# Fitting an antibody to a ferredoxin surface

How do you grip a surface where methionines, a proline and a tyrosine lie among charged side chains and exposed backbone? Covering the greasy parts pays, but polar groups that lose their water need new partners. That is the problem posed by our target, a 2Fe-2S ferredoxin-type domain-containing protein from Bdellovibrionales.

The target sequence, possibly a single domain of the protein: MPKIKFSKANREDLEVENGETLMQALTSRGVPVASSCSGKLVCAKCYVQVTDGSYNLSMPDQEERDFMEVKGIDKNCRMACACKVEGDITIDTPYW

The starting antibody Fv: VH: EVQLVESGGGVVQPGGSLRLSCAASGFTLSDYGMSWIRQAPGKGLEWVSGIKSGSGSTYYRDSVKGRFTISRDNSRKTLYLQMNSLRAEDTAVYYCARGAEAGGDHDGLAYWGQGTTVTVSS VL: DIVMTQTPLSLPVTPGEPASISCRSNQDSQDYRTFFWVEWYLQKPGQSPRLLIYKIPKRYSGVPDRFSGSGAGTDFTLRISRVEAEDVGVYYCMQVSPDSRTFGQGTKVDIK

The two are predicted to dock like this:
Amino acid sequence: MPKIKFSKANREDLEVENGETLMQALTSRGVPVASSCSGKLVCAKCYVQVTDGSYNLSMPDQEERDFMEVKGIDKNCRMACACKVEGDITIDTPYW
Amino acid sequence: EVQLVESGGGVVQPGGSLRLSCAASGFTLSDYGMSWIRQAPGKGLEWVSGIKSGSGSTYYRDSVKGRFTISRDNSRKTLYLQMNSLRAEDTAVYYCARGAEAGGDHDGLAYWGQGTTVTVSS
Amino acid sequence: DIVMTQTPLSLPVTPGEPASISCRSNQDSQDYRTFFWVEWYLQKPGQSPRLLIYKIPKRYSGVPDRFSGSGAGTDFTLRISRVEAEDVGVYYCMQVSPDSRTFGQGTKVDIK
Repeated sequence: MPKIKFSKANREDLEVENGETLMQALTSRGVPVASSCSGKLVCAKCYVQVTDGSYNLSMPDQEERDFMEVKGIDKNCRMACACKVEGDITIDTPYW
Repeated sequence: EVQLVESGGGVVQPGGSLRLSCAASGFTLSDYGMSWIRQAPGKGLEWVSGIKSGSGSTYYRDSVKGRFTISRDNSRKTLYLQMNSLRAEDTAVYYCARGAEAGGDHDGLAYWGQGTTVTVSS
Repeated sequence: DIVMTQTPLSLPVTPGEPASISCRSNQDSQDYRTFFWVEWYLQKPGQSPRLLIYKIPKRYSGVPDRFSGSGAGTDFTLRISRVEAEDVGVYYCMQVSPDSRTFGQGTKVDIK
């Protein structure tokens, strides 16, 4: 099962299902993810920095890439609502 | 048990057309991403075109876009490359290849055929 | 357009010794605007290519553990920890982006 690790937060590793969106994997396990659009790729609040294992997230589609570019999201980030977890990753946000 | 066999290569004049076939066995064709890769005599590998699993979205290298069409026929278990407006630089051995995992459209090309030769000369 | 540049282009090796091949891109693999994965292939003389590494650092099933891939950003490496005689051939890196794939020029590995 894929594991999500937290680079800055003092949180235990999560074991998640392959193919869940990153937002689903986090929120269903009680980890807060900022959002005001309920994961509809509108509000740009659910971005996370991927510090390790970016190859274990689904390939970003054109919609995610265009959205992040328009919103000025830093490189090395993914929108949690738009990417799926396919293996082990280490992530960070400012509020963990 | 997974096999890929290319056919349809030959000698053709510039401006001509050929259709390559890749007969697939041992798996369900639409479950996997598929690609065509070519290698000119004495040269390196060059990716030509791909078709994604499921939906069958297609994509191409720029130099063949508009001239080549990748397609598949799931009932005949065959992948095709229709090559039109052929040029001398299209001369190569053409391989078909299958992705490593079902549903993974950007996985490694794990299975390859033996290749079929296309020669474009006047 | 993502360009993959391999060095060296020719690599004589001694069996039992380590070897490394570099692949560099003109684009950042971790930037979502130019996102790509890297794969490594071996083409032995007279054969079709064989997948070694995909989604660096994943090793494909049946590939010996002496092969490893590493790298991020623009710089990627294939390492063979102990070269064997059967490892001769041309090694290619390849970028995999959402809508394209691009091979490097190849590195010819010969036993010396």

All structures here are models, and all binding effects are predicted from them rather than measured. Antibody residues carry HC or LC, for heavy or light chain, and unprefixed residues belong to the target. Numbering runs sequentially along each chain, without an antibody scheme. Each candidate is compared with the reference, our best design so far.

## The first light-chain loop

We begin with LC R33Y, replacing an arginine that lies against the target's E69. Provided this mutation is present, the binder's hold is predicted to loosen sharply. No reliable bound arrangement emerges, so we can only infer that a flexible, positive side chain suits this acidic neighbour better than a neutral ring.

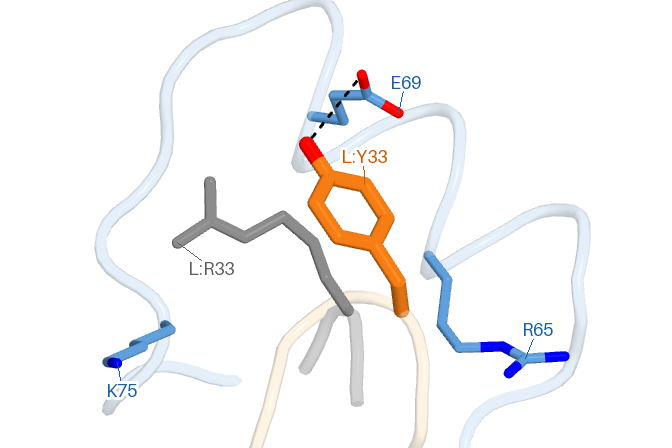
LC R33Y near the target's R65, E69 and K75, with the old side chain gray, the new one orange and target residues blue. Each close-up shows one of several predicted models, with close polar atoms joined by dashes; the discussion ignores those that don't recur across predictions.

Now take LC F36M, where the phenylalanine has no consistent contact with the target. Incorporating it is predicted to boost affinity, and it becomes the reference. The methionine makes no consistent contact either, but LC Y32 gains a hydrogen bond to the backbone of E69. The benefit may be indirect, through how the loop settles.

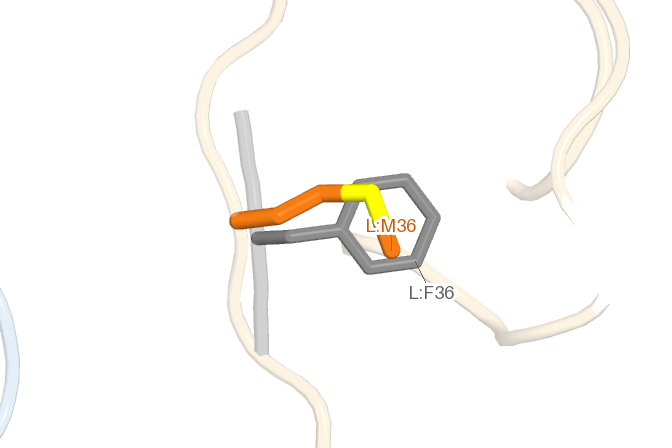
LC F36M, with no target residue close enough to be drawn.

Next door, LC F35Y adds a hydroxyl to a ring resting on S54, M59 and P60. Built from the new reference, this variant is the weaker binder in the prediction. The tyrosine keeps those contacts and hydrogen-bonds to the backbone of S54, while LC Y32 picks up packing on I73. However, LC W37 loses its hydrogen bond to the backbone of Y55. Accommodating the hydroxyl may cost more than it earns.

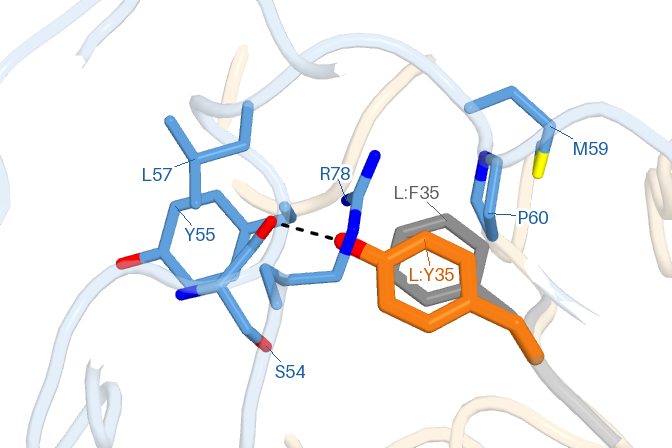
LC F35Y beside the target's S54, Y55, M59 and P60.

LC F35L replaces that same ring with a smaller, branched side chain. With leucine here, the modelled hold loosens drastically. No convincing complex forms, which suggests that hydrophobicity alone cannot stand in for a flat aromatic face.

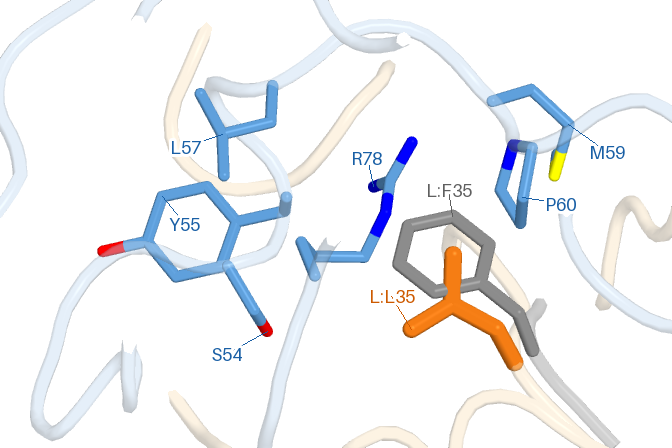
LC F35L beside the target's S54, Y55, M59 and P60.

## Around the target's Y55 and M59

In the second light-chain loop, LC P57L changes a proline that touches Y55. Incorporating it raises predicted affinity, so we carry it forward alongside LC F36M. Leucine still meets Y55, and LC F35 now reaches that ring too. A longer, more flexible side chain plausibly lets the hydrophobic cluster fit together better.

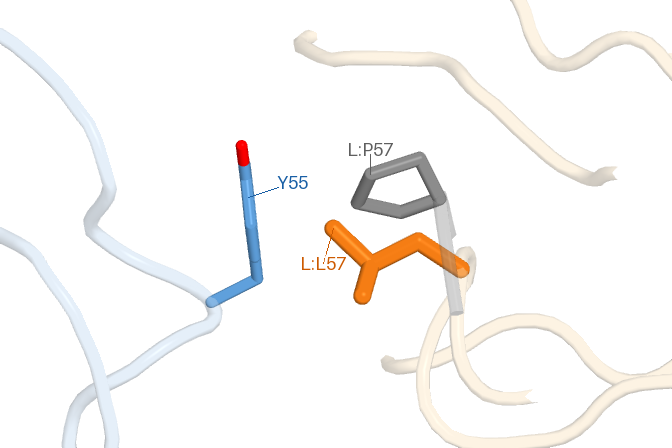
LC P57L next to the target's Y55.

We revisit LC F35Y, with the phenylalanine now touching Y55, M59 and P60. Made from the updated reference, the variant is expected to bind far more weakly. Again it bonds to the S54 backbone, and again LC W37 loses its bond to Y55. The ring also trades Y55 for S54, apparently pulling away from the cluster.

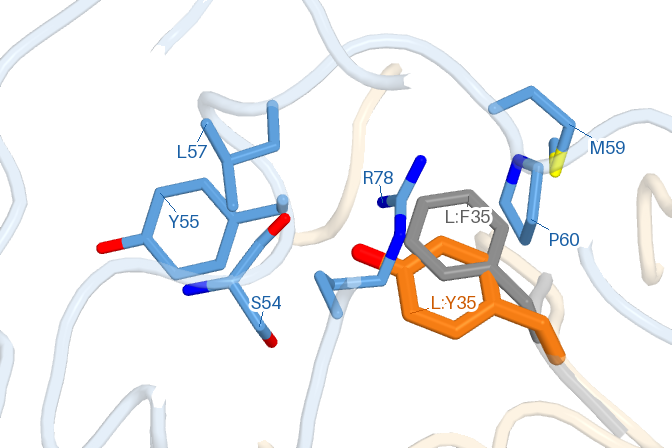
LC F35Y in the LC P57L background, with the target's S54, Y55, M59 and P60.

In the third light-chain loop, LC P98Y replaces a proline lying against M59 and R65. Provided the tyrosine is present, the computed hold tightens, and this candidate becomes the reference. The ring keeps both contacts and adds D61. A broad side chain with a polar tip probably suits this border between greasy and charged surface.

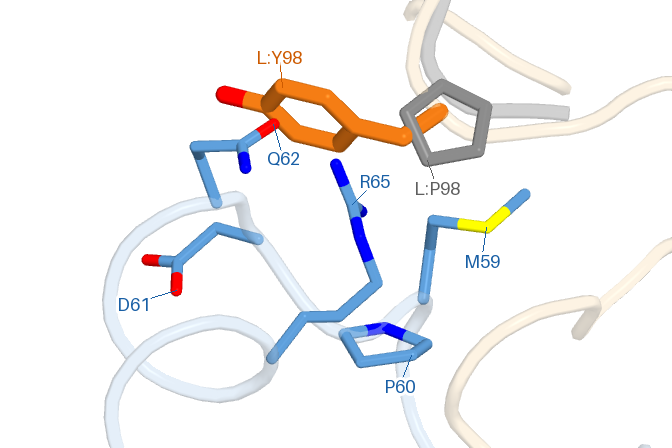
LC P98Y with the target's M59, D61 and R65.

Consider LC W37R. The tryptophan covers Y55 and M59 and hydrogen-bonds to the Y55 backbone. Incorporating arginine leaves predicted affinity about the same, and the reference stands. Arginine preserves those interactions, adding a bond to the L57 backbone and a salt bridge with E86. But acidic HC D107 now sits near E86, and as the packing shifts, LC F35 loses Y55 and LC Y98 loses R65. The gains and losses seem to cancel.

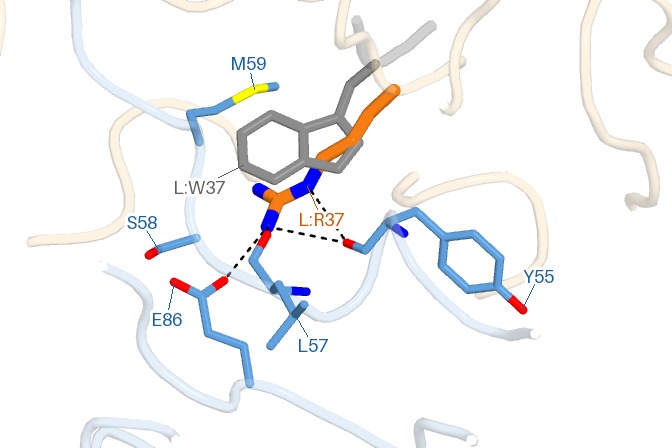
LC W37R with the target's Y55, L57, M59 and E86.

We try LC F35Y again, the original ring still on Y55, M59 and P60. Built on the reference carrying LC Y98, it is predicted to be the weaker binder. The tyrosine now hydrogen-bonds to R78 as well as the S54 backbone, yet its Y55 packing and the LC W37 bond are both lost. Extra hydrogen bonds apparently do not repay that disturbance.

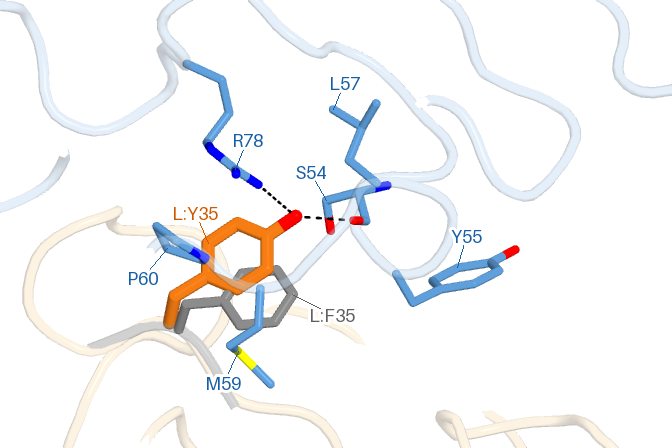
LC F35Y in the LC P98Y background, with the target's S54, Y55, M59, P60 and R78.

## The charged edges

In the third heavy-chain loop, HC G104R puts a long side chain where glycine makes no lasting contact. With it present, the modelled hold is essentially unchanged, so we keep glycine. Arginine does form a salt bridge with E86, but such a pair may barely repay the water and freedom it gives up.

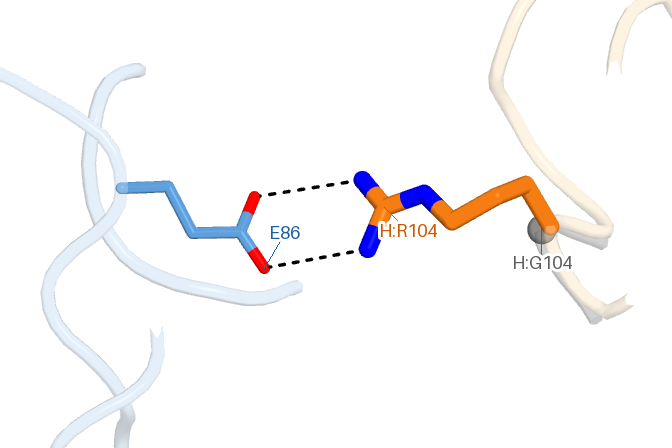
HC G104R near the target's E86.

Back on the light chain, LC D31Y replaces an aspartate lying against K75. Incorporating it is predicted to reduce affinity severely. The tyrosine only grazes K75, and LC Y32 loses hydrogen bonds to the backbone at M68 and K75. New interactions, including a salt bridge from LC R33 to E69, do not compensate. The small acid probably both complements the lysine and positions its neighbour.

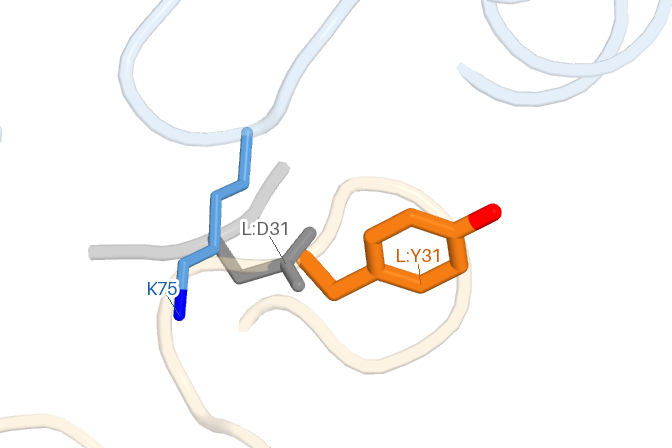
LC D31Y near the target's K75.

We return to LC R33Y, where arginine still rests on E69. Rebuilt from the current reference, this variant is a far weaker binder by prediction. Once more there is no dependable bound model, so the improvements elsewhere do not seem to make arginine dispensable.

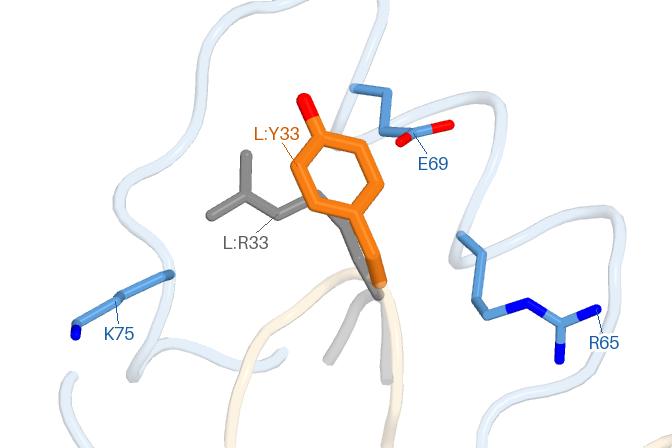
LC R33Y laid onto the earlier design's pose, with the target's R65, E69 and K75.

## The light chain over the target's loops and helix

LC F35I puts a branched side chain in place of the ring spanning Y55, M59 and P60. Provided isoleucine is present, the predicted hold loosens greatly. Of those three partners it retains only P60, while LC W37 loses its backbone bond and LC I56 leaves Y55. As with leucine, the side chain seems unable to span the patch.

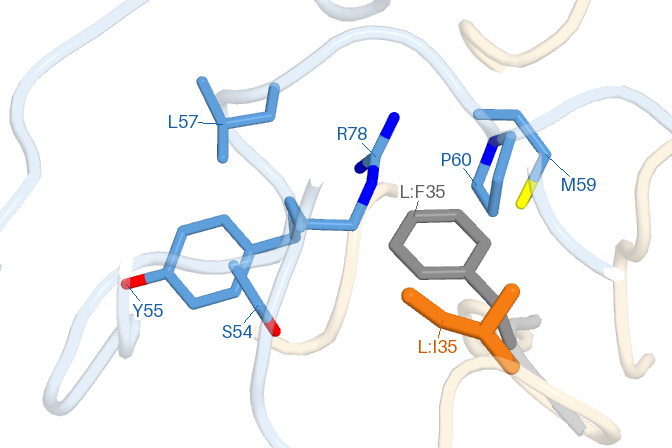
LC F35I with the target's Y55, M59 and P60.

LC S97D introduces a charge where serine just brushes M59. Incorporating it cuts computed affinity steeply. With no trustworthy complex to inspect, the cause is uncertain, though a carboxylate may be costly to bury beside methionine.

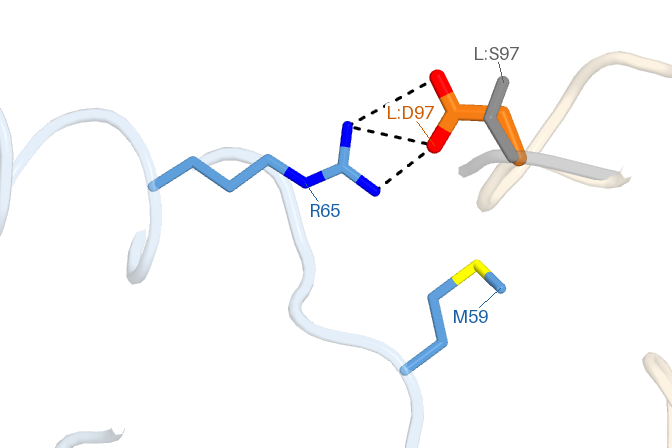
LC S97D near the target's M59 and R65.

Now consider LC Y32I. This tyrosine contacts R65, M68, E69, D74 and K75, and hydrogen-bonds to the backbone at M68, I73 and K75. Built from the reference, the variant is predicted to be much the weaker binder. Isoleucine touches P60, R65 and M68 and keeps the main-chain bond to K75, but cannot supply the other hydrogen bonds. LC F35 and LC W37 also lose interactions with Y55, suggesting that the tyrosine steadies the whole loop.

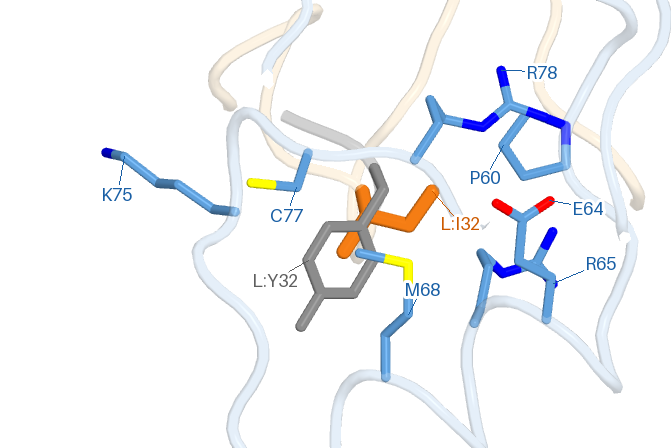
LC Y32I with the target's P60, R65, M68 and K75.

## The whole interface

Our best design combines LC F36M, LC P57L and LC P98Y. It is predicted to bind far better than the start, with a confidently modelled interface.

Its sequence: VH: EVQLVESGGGVVQPGGSLRLSCAASGFTLSDYGMSWIRQAPGKGLEWVSGIKSGSGSTYYRDSVKGRFTISRDNSRKTLYLQMNSLRAEDTAVYYCARGAEAGGDHDGLAYWGQGTTVTVSS VL: DIVMTQTPLSLPVTPGEPASISCRSNQDSQDYRTFMWVEWYLQKPGQSPRLLIYKILKRYSGVPDRFSGSGAGTDFTLRISRVEAEDVGVYYCMQVSYDSRTFGQGTKVDIK

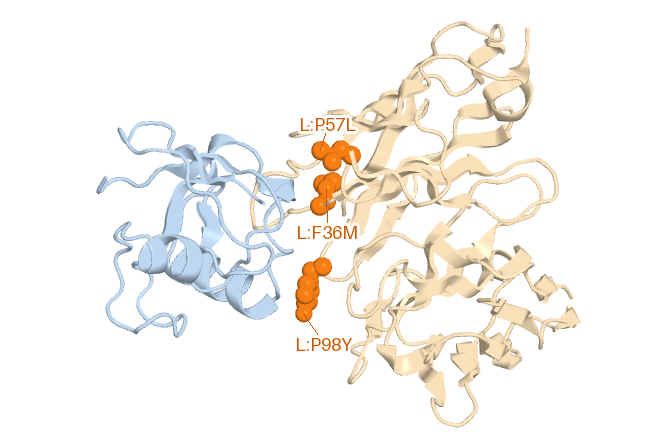
The final complex, target pale blue and binder pale orange, with side chains that differ from the start as orange spheres.

So what does this target want? The predictions favor an interface carried mainly by the light chain, with tyrosine at LC 32 bonding to exposed backbone and phenylalanine at LC 35 spanning Y55, M59 and P60. Around these, they favor leucine at LC 57, tyrosine at LC 98 and methionine behind the contact surface at LC 36. LC 37 takes tryptophan or arginine, both able to pack and bond to the Y55 backbone.

At the edges, the predictions favor keeping LC D31 beside K75 and LC R33 beside E69, while extra salt bridges to E86 bring no clear gain. They argue against tyrosine at LC 31, 33 or 35, against branched aliphatic replacements for the rings at LC 32 and 35, and against aspartate at LC 97.